A glutamate in a loop marked one end of the site on our target, a DapH/DapD/GlmU-related protein from Micromonospora. The binder was a nanobody, numbered here sequentially along its chain. All structures and outcomes came from computer modelling, and none was confirmed by experiment.

Target sequence: MTDVHWASHDGAQIAASADVDERATIRPGTRVWHLAQVREHASAGRNCVIGRGAYVGPGVRLGDNVKLQNHALVYEPAELADGSSSGRPRCSRTTSTRARSPRRGG

Starting nanobody: EVQLLESGGGLVQPGGSLRLSCAASGRTDIVKSIGWFRQAPGKGREFVATIRWRLAITYYGDSVKGRFTISRDNSKNTAYLQMNSLRAEDTAVYYCAAGSFGTRVLLRESEYDYWGQGTQVTVSS

Structure prediction before any mutation:
Amino acid sequence: MTDVHWASHDGAQIAASADVDERATIRPGTRVWHLAQVREHASAGRNCVIGRGAYVGPGVRLGDNVKLQNHALVYEPAELADGSSSGRPRCSRTTSTRARSPRRGG
Amino acid sequence: EVQLLESGGGLVQPGGSLRLSCAASGRTDIVKSIGWFRQAPGKGREFVATIRWRLAITYYGDSVKGRFTISRDNSKNTAYLQMNSLRAEDTAVYYCAAGSFGTRVLLRESEYDYWGQGTQVTVSS
Repeated sequence: MTDVHWASHDGAQIAASADVDERATIRPGTRVWHLAQVREHASAGRNCVIGRGAYVGPGVRLGDNVKLQNHALVYEPAELADGSSSGRPRCSRTTSTRARSPRRGG
Repeated sequence: EVQLLESGGGLVQPGGSLRLSCAASGRTDIVKSIGWFRQAPGKGREFVATIRWRLAITYYGDSVKGRFTISRDNSKNTAYLQMNSLRAEDTAVYYCAAGSFGTRVLLRESEYDYWGQGTQVTVSS
């Protein structure tokens, strides 16, 4: 495994292997780790961590200081409030959450 | 369908600066990223820097990080490589390349579809 090769985006750091759609919004201080994917119209606030291999679906909204664990899967129409620590897998993987309550859209 | 024209190369003293330009023409709406590569005599082609066009996400090779800055000007369909603190080992032909596909930050060399013809940069006393 090689060291992380960081690209720069407006105060955020994005791993060179990550896949970030041109219409996504990534705010300063956020780190997007190896092989993570951020889909169209998704947004991440300041100082988030989008873990290795995590998936942020189209239009998903992450507040500030959100931490997604490695391989977390966050599908639309999710909204995760500031300080959330989550990324519930949609398949079968259990993740723990120790953040403020996320907002639910439906 | 995209043509790339490099300019700005030349002879410069060690410690000096140069600014390279890569002007895109043709179907420029399909350009998703611009990369700079260089090839010194007797060596293989080396990645230098890349910029994702819309978001201006930038990434640099280890040998130039901190000394080179890539940028772009949408109104002119032109990418720039500002080269500061130049060293003899930066001597090379510099090529710009454009990728028209994908959303990954760093593309493999083979994923750049369009290439310029190169501009010579020589760093010598």

That glutamate, Glu22, formed a salt bridge with Lys32 in the binder's CDR1. CDR2 lay along the target strand running from Trp6 to His9, while CDR3 followed the target loop from Ala16 to Asp21. Each trial was built on the running best and compared with it.

## Trial 1: position 32

Mutating Lys32 to Tyr in CDR1 was predicted to make the binder a looser partner. The lysine had paired with the target's Glu22, and tyrosine has no positive charge to offer. The variant could not be placed with confidence, so that explanation remained tentative. We kept the starting design.

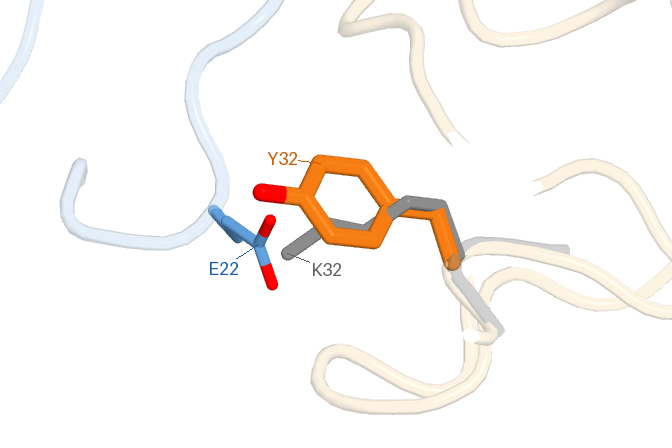
Lys32 to Tyr beside Glu22, with the old side chain gray, the new one orange and target residues blue. The close-ups each come from a single predicted structure, whose polar contacts are dashed; only those that persist from model to model count as bonds in the text.

## Trial 2: position 54

With Arg54 mutated to Lys in CDR2, the binder plausibly bound better, according to the model. Both side chains rested against the target's Glu22, and both were positive, so the contacts did not explain the gain. Lys54 was carried forward.

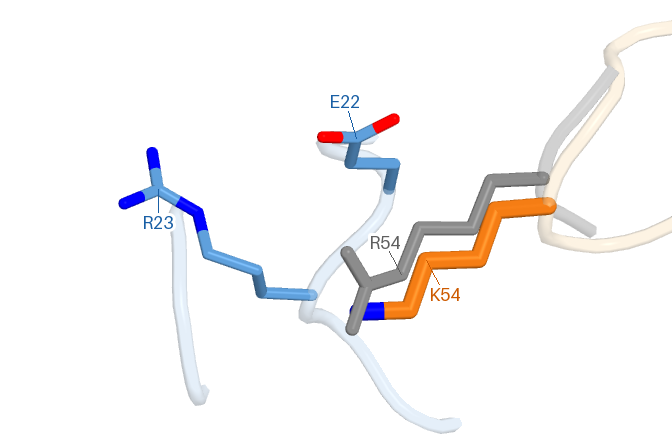
Arg54 to Lys, with the target's Glu22 and Arg23.

## Trial 3: position 103

For Thr103 to Asn in CDR3, the computed effect on binding was favorable. Threonine had hydrogen-bonded to the target's Asp19 and touched Asp21. Asparagine kept the backbone hydrogen bond with Val20 and nestled against all of Asp19, Val20 and Asp21. That broader fit may have outweighed losing the Asp19 hydrogen bond and the Lys32 salt bridge. Asn103 joined the running best.

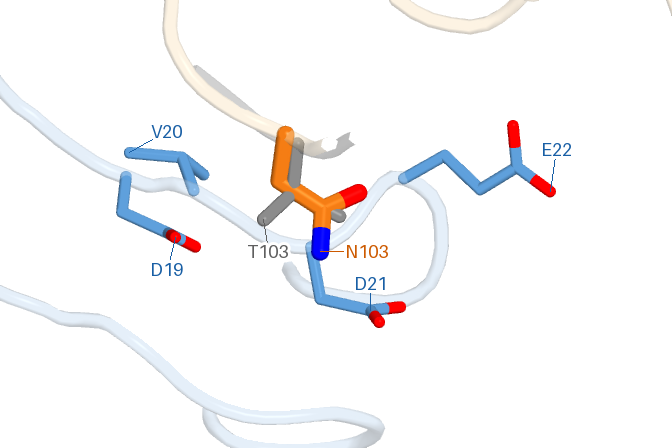
Thr103 to Asn, with target residues Asp19 through Glu22.

## Trial 4: position 57

The Ile57 to Tyr variant, in CDR2, was expected to bind far less tightly than the running best. Isoleucine had sat against the target's His9 and Ile14. A large ring may not have fitted there, though no reliable arrangement emerged to show it. Ile57 stayed.

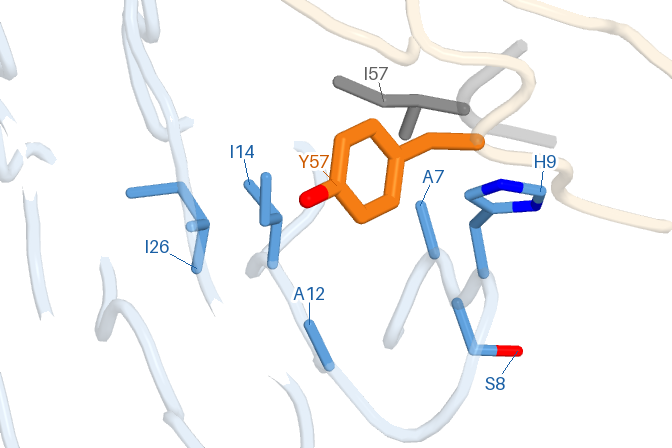
Ile57 to Tyr, with target residues including His9 and Ile14.

## Trial 5: position 55

Relative to the running best, Leu55 to Asn in CDR2 made a much poorer predicted binder. The backbone hydrogen bond to the target's His9 survived, but leucine's packing against His9 and Glu22 vanished. The Lys32 salt bridge returned and the binder's Val105 reached the target's Ala7, yet these apparently could not replace the nonpolar contact. We retained leucine.

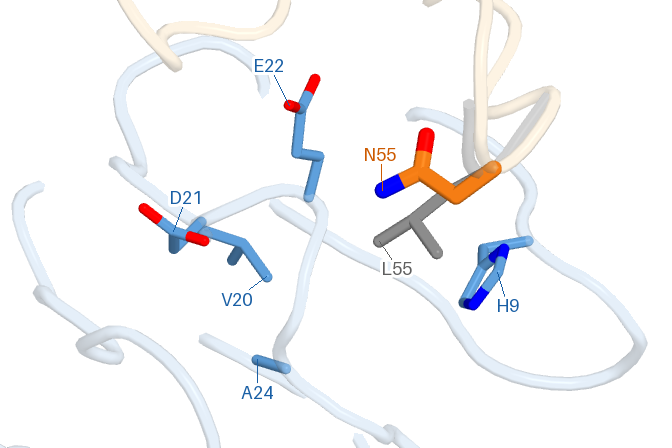
Leu55 to Asn, with target residues including His9 and Glu22.

## Trial 6: position 57

Introducing Ile57 to Val gave the target a far looser partner in the model. Valine still touched the target's His9 and Ile14 and added Ala7, with the same gains at Lys32 and Val105 as in the previous trial. The contacts therefore did not account for the drop. With both a smaller and a larger residue disfavored, a close fit seemed likely, and isoleucine remained.

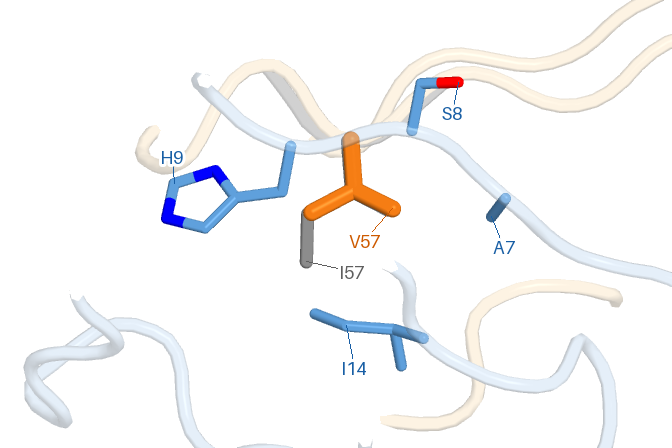
Ile57 to Val, with the target's Ala7, Ser8, His9 and Ile14.

## Trial 7: position 54

With Lys54 mutated to Leu, predicted binding was much worse. Leucine still leaned on the target's Glu22 and the Lys32 salt bridge reappeared, but the binder's Asn103 lost its packing on Asp19. Since arginine and lysine both did better, positive charge near Glu22 probably helped, even without a direct salt bridge. Lys54 stayed.

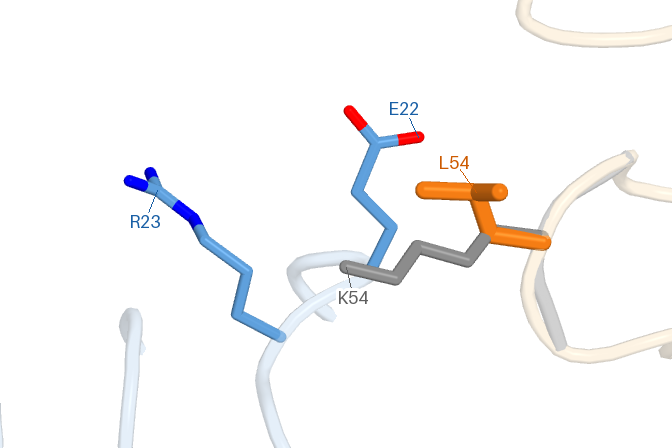
Lys54 to Leu, with the target's Glu22 and Arg23.

## Trial 8: position 55

For Leu55 to His, the modelled effect on binding was strongly unfavorable. Leucine had lain against the target's His9 and Glu22, whereas the histidine variant found no dependable placement. A rigid, polar ring may have suited this spot poorly. We dropped the mutation.

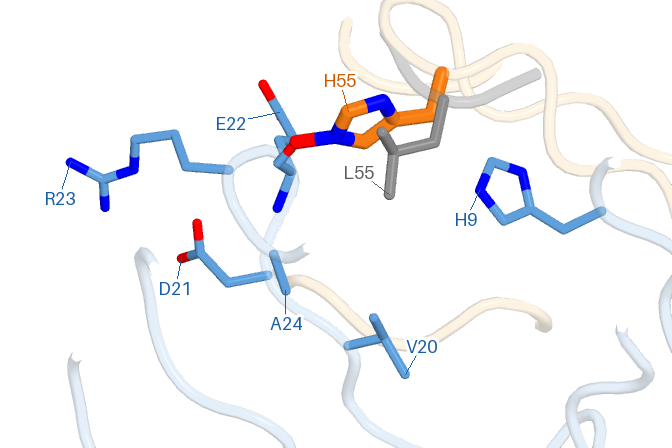
Leu55 to His, with target residues including His9 and Glu22.

## Trial 9: positions 58 and 104

The variant combining Thr58 to Ser in CDR2 with Arg104 to Met in CDR3 was expected to bind less tightly. Serine preserved the backbone pairing with the target's Ser8, while methionine touched Asp19 where arginine had touched Ser17.

Elsewhere, the binder gained the Lys32 salt bridge and hydrogen bonds from Arg52 to Val20 and Asn103 to Asp19. It lost Tyr59's contact with Ala16, Asn103's with Asp21, and Val105's backbone bond with Ala18. Neither mutation could be blamed individually, and neither was kept.

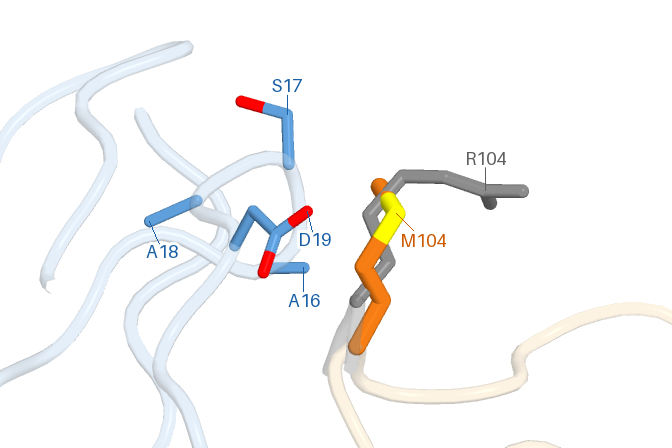
Arg104 to Met, with target residues Ala16 through Asp19.

## Trial 10: position 103

Against the running best, Asn103 to Arg made a far poorer binder by prediction. Arginine kept the backbone bond with the target's Val20 and formed a salt bridge with Asp19, while the binder's Lys32 and Arg52 also gained polar contacts. However, it gave up asparagine's packing and came close to the target's Arg39. Repulsion and a worse fit may have cost more than the new bonds supplied. Asn103 remained.

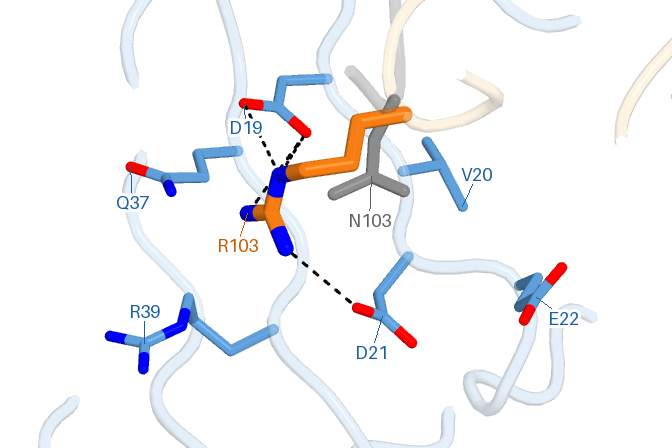
Asn103 to Arg, with target residues including Asp19, Val20 and Arg39.

## Trial 11: position 58

Mutating Thr58 to Pro was predicted to leave the target with a far looser partner. Threonine had paired backbone to backbone with the target's Ser8. Proline, which has no backbone amide hydrogen, only grazed Ala7 and Ser8. The binder's Ile57 also left Ile14, and Val105 lost its bond with Ala18, despite new contacts from Arg52 and Val105. Broken strand pairing was the likely cause, and Thr58 stayed.

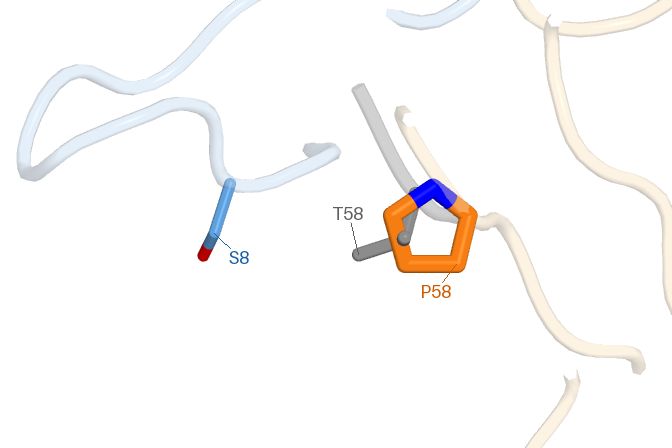
Thr58 to Pro, with the target's Ser8.

## Trial 12: positions 55 and 106

With Leu55 to Ile in CDR2 and Leu106 to Pro in CDR3, the binder plausibly bound better in the model. Isoleucine kept the packing on the target's His9 and Glu22, and the backbone bond to His9 passed to the binder's Ala56. Proline made no lasting contact, giving up leucine's packing and backbone bond with Ala16.

The binder's Tyr59 also left Ala16 and Val105 lost its Ala18 bond, but the Lys32 salt bridge returned and Arg52 bonded to Val20's backbone. The loops may have settled into a better fit, though neither mutation could take the credit alone. Both were carried forward.

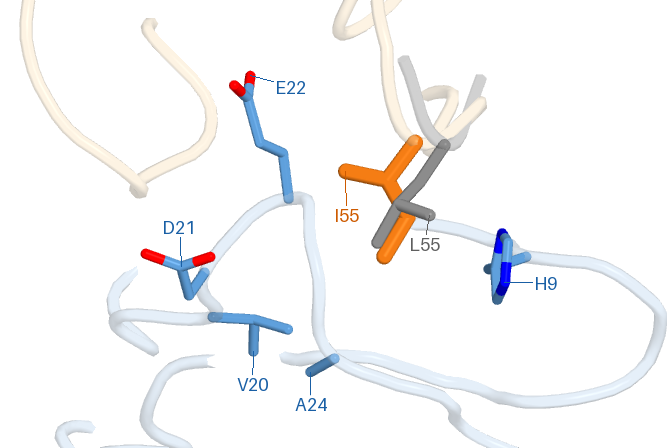
Leu55 to Ile, with target residues including His9 and Glu22.

## Trial 13: position 107

For Leu107 to Glu in CDR3, the computed effect on binding was essentially nil. Glutamate touched the target's His5 and Ala16, as leucine had, and added a hydrogen bond to His5. The cost of shedding water from a charged group may have offset that bond. The running best was unchanged.

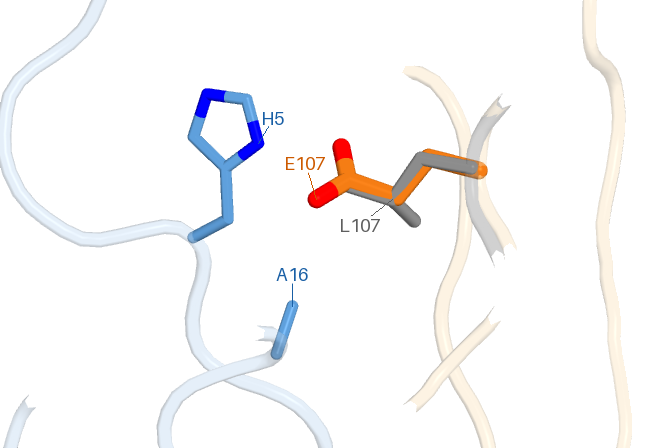
Leu107 to Glu, with the target's His5 and Ala16.

## Trial 14: positions 28 and 107

The variant pairing Thr28 to Ala in CDR1 with Leu107 to Glu was expected to bind about as well as the running best. Neither residue at position 28 held onto the target. Glutamate repeated its contacts with the target's His5 and Ala16, and the binder's Asn103 slipped off Asp21. The alanine appeared to add nothing, and we adopted neither mutation.

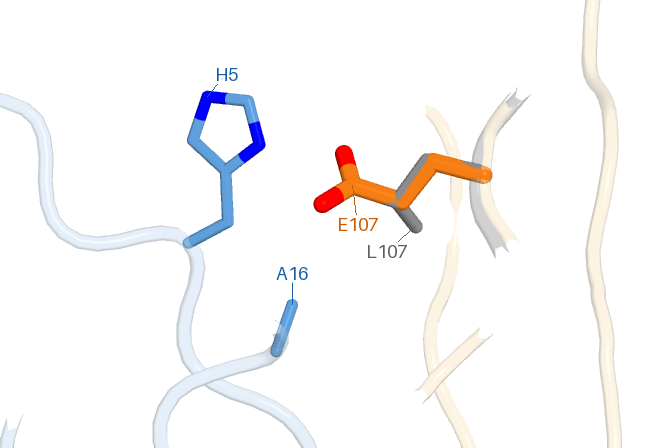
Leu107 to Glu, again with the target's His5 and Ala16.

## Trial 15: position 55

Relative to the running best, Ile55 to Phe made a much poorer modelled binder. The ring kept the contacts with the target's His9 and Glu22 and reached Val20, but the binder's Asn103 lost its backbone bond with Val20. The extra bulk may have displaced CDR3. We kept isoleucine.

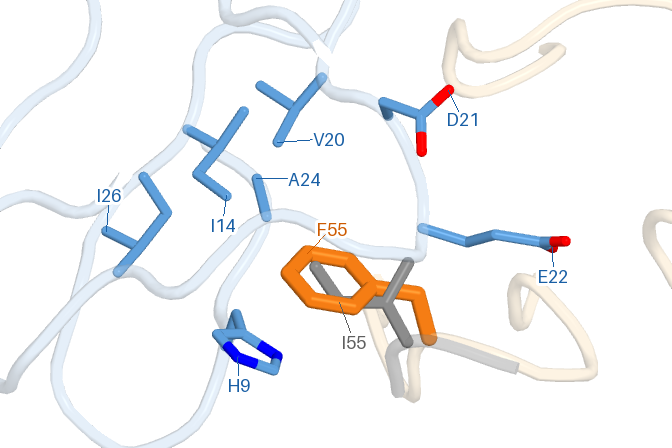
Ile55 to Phe, with target residues including His9, Val20 and Glu22.

## Trial 16: positions 58 and 104

Introducing Thr58 to Asn together with Arg104 to Ile was predicted to give a far looser partner. Asparagine maintained the backbone pairing with the target's Ser8. Arginine had by now been hydrogen-bonding to Ser17's backbone and lying against Ser17 and Asp19, whereas isoleucine made no stable contact. The binder shifted, and its Asn103 lost packing on Val20 and Asp21. Losing arginine was a plausible cause, but it was never tested alone. Both mutations were discarded.

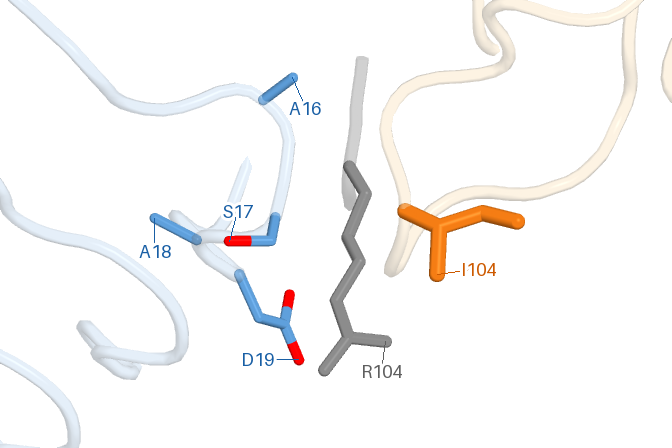
Arg104 to Ile, with target residues Ala16 through Asp19.

## What the target wanted

The best design came from trial 12 and carried Arg54 to Lys, Leu55 to Ile, Thr103 to Asn and Leu106 to Pro. It had a confidently modelled interface and was predicted to bind far better than the start.

Final nanobody: EVQLLESGGGLVQPGGSLRLSCAASGRTDIVKSIGWFRQAPGKGREFVATIRWKIAITYYGDSVKGRFTISRDNSKNTAYLQMNSLRAEDTAVYYCAAGSFGNRVPLRESEYDYWGQGTQVTVSS

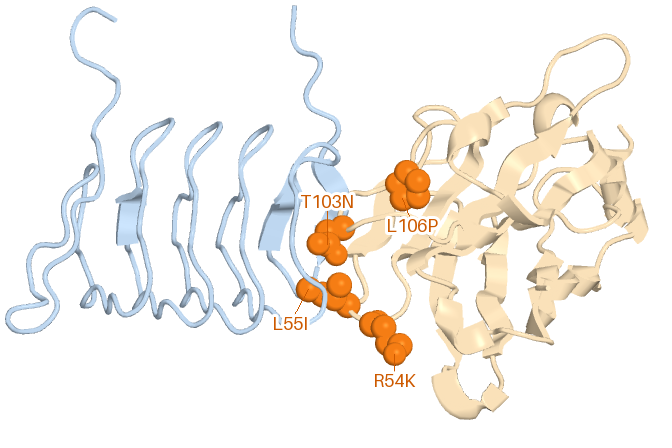
The final complex, with the target pale blue, the binder pale orange and the mutated side chains as orange spheres.

The predictions favored backbone pairing along the site: the binder's Thr58 with the target's Ser8, Asn103 with Val20, and Val105 with Ala16. Near the target's Glu22 they favored lysines at binder positions 32 and 54. Around His9 they favored medium-sized aliphatic side chains, with leucine or isoleucine at 55 and isoleucine at 57. Beside Asp19 they preferred a compact, neutral asparagine at 103 and, less certainly, arginine at 104. The binder's Tyr59 covered His5 through Ala7 but was never varied, and position 107 accepted either leucine or glutamate.

The predictions argued against rings at 32, 55 or 57, asparagine at 55, valine at 57, leucine at 54, proline at 58, and a long positive side chain at 103 approaching the target's Arg39. An added hydrogen bond or salt bridge was not enough by itself to improve predicted binding.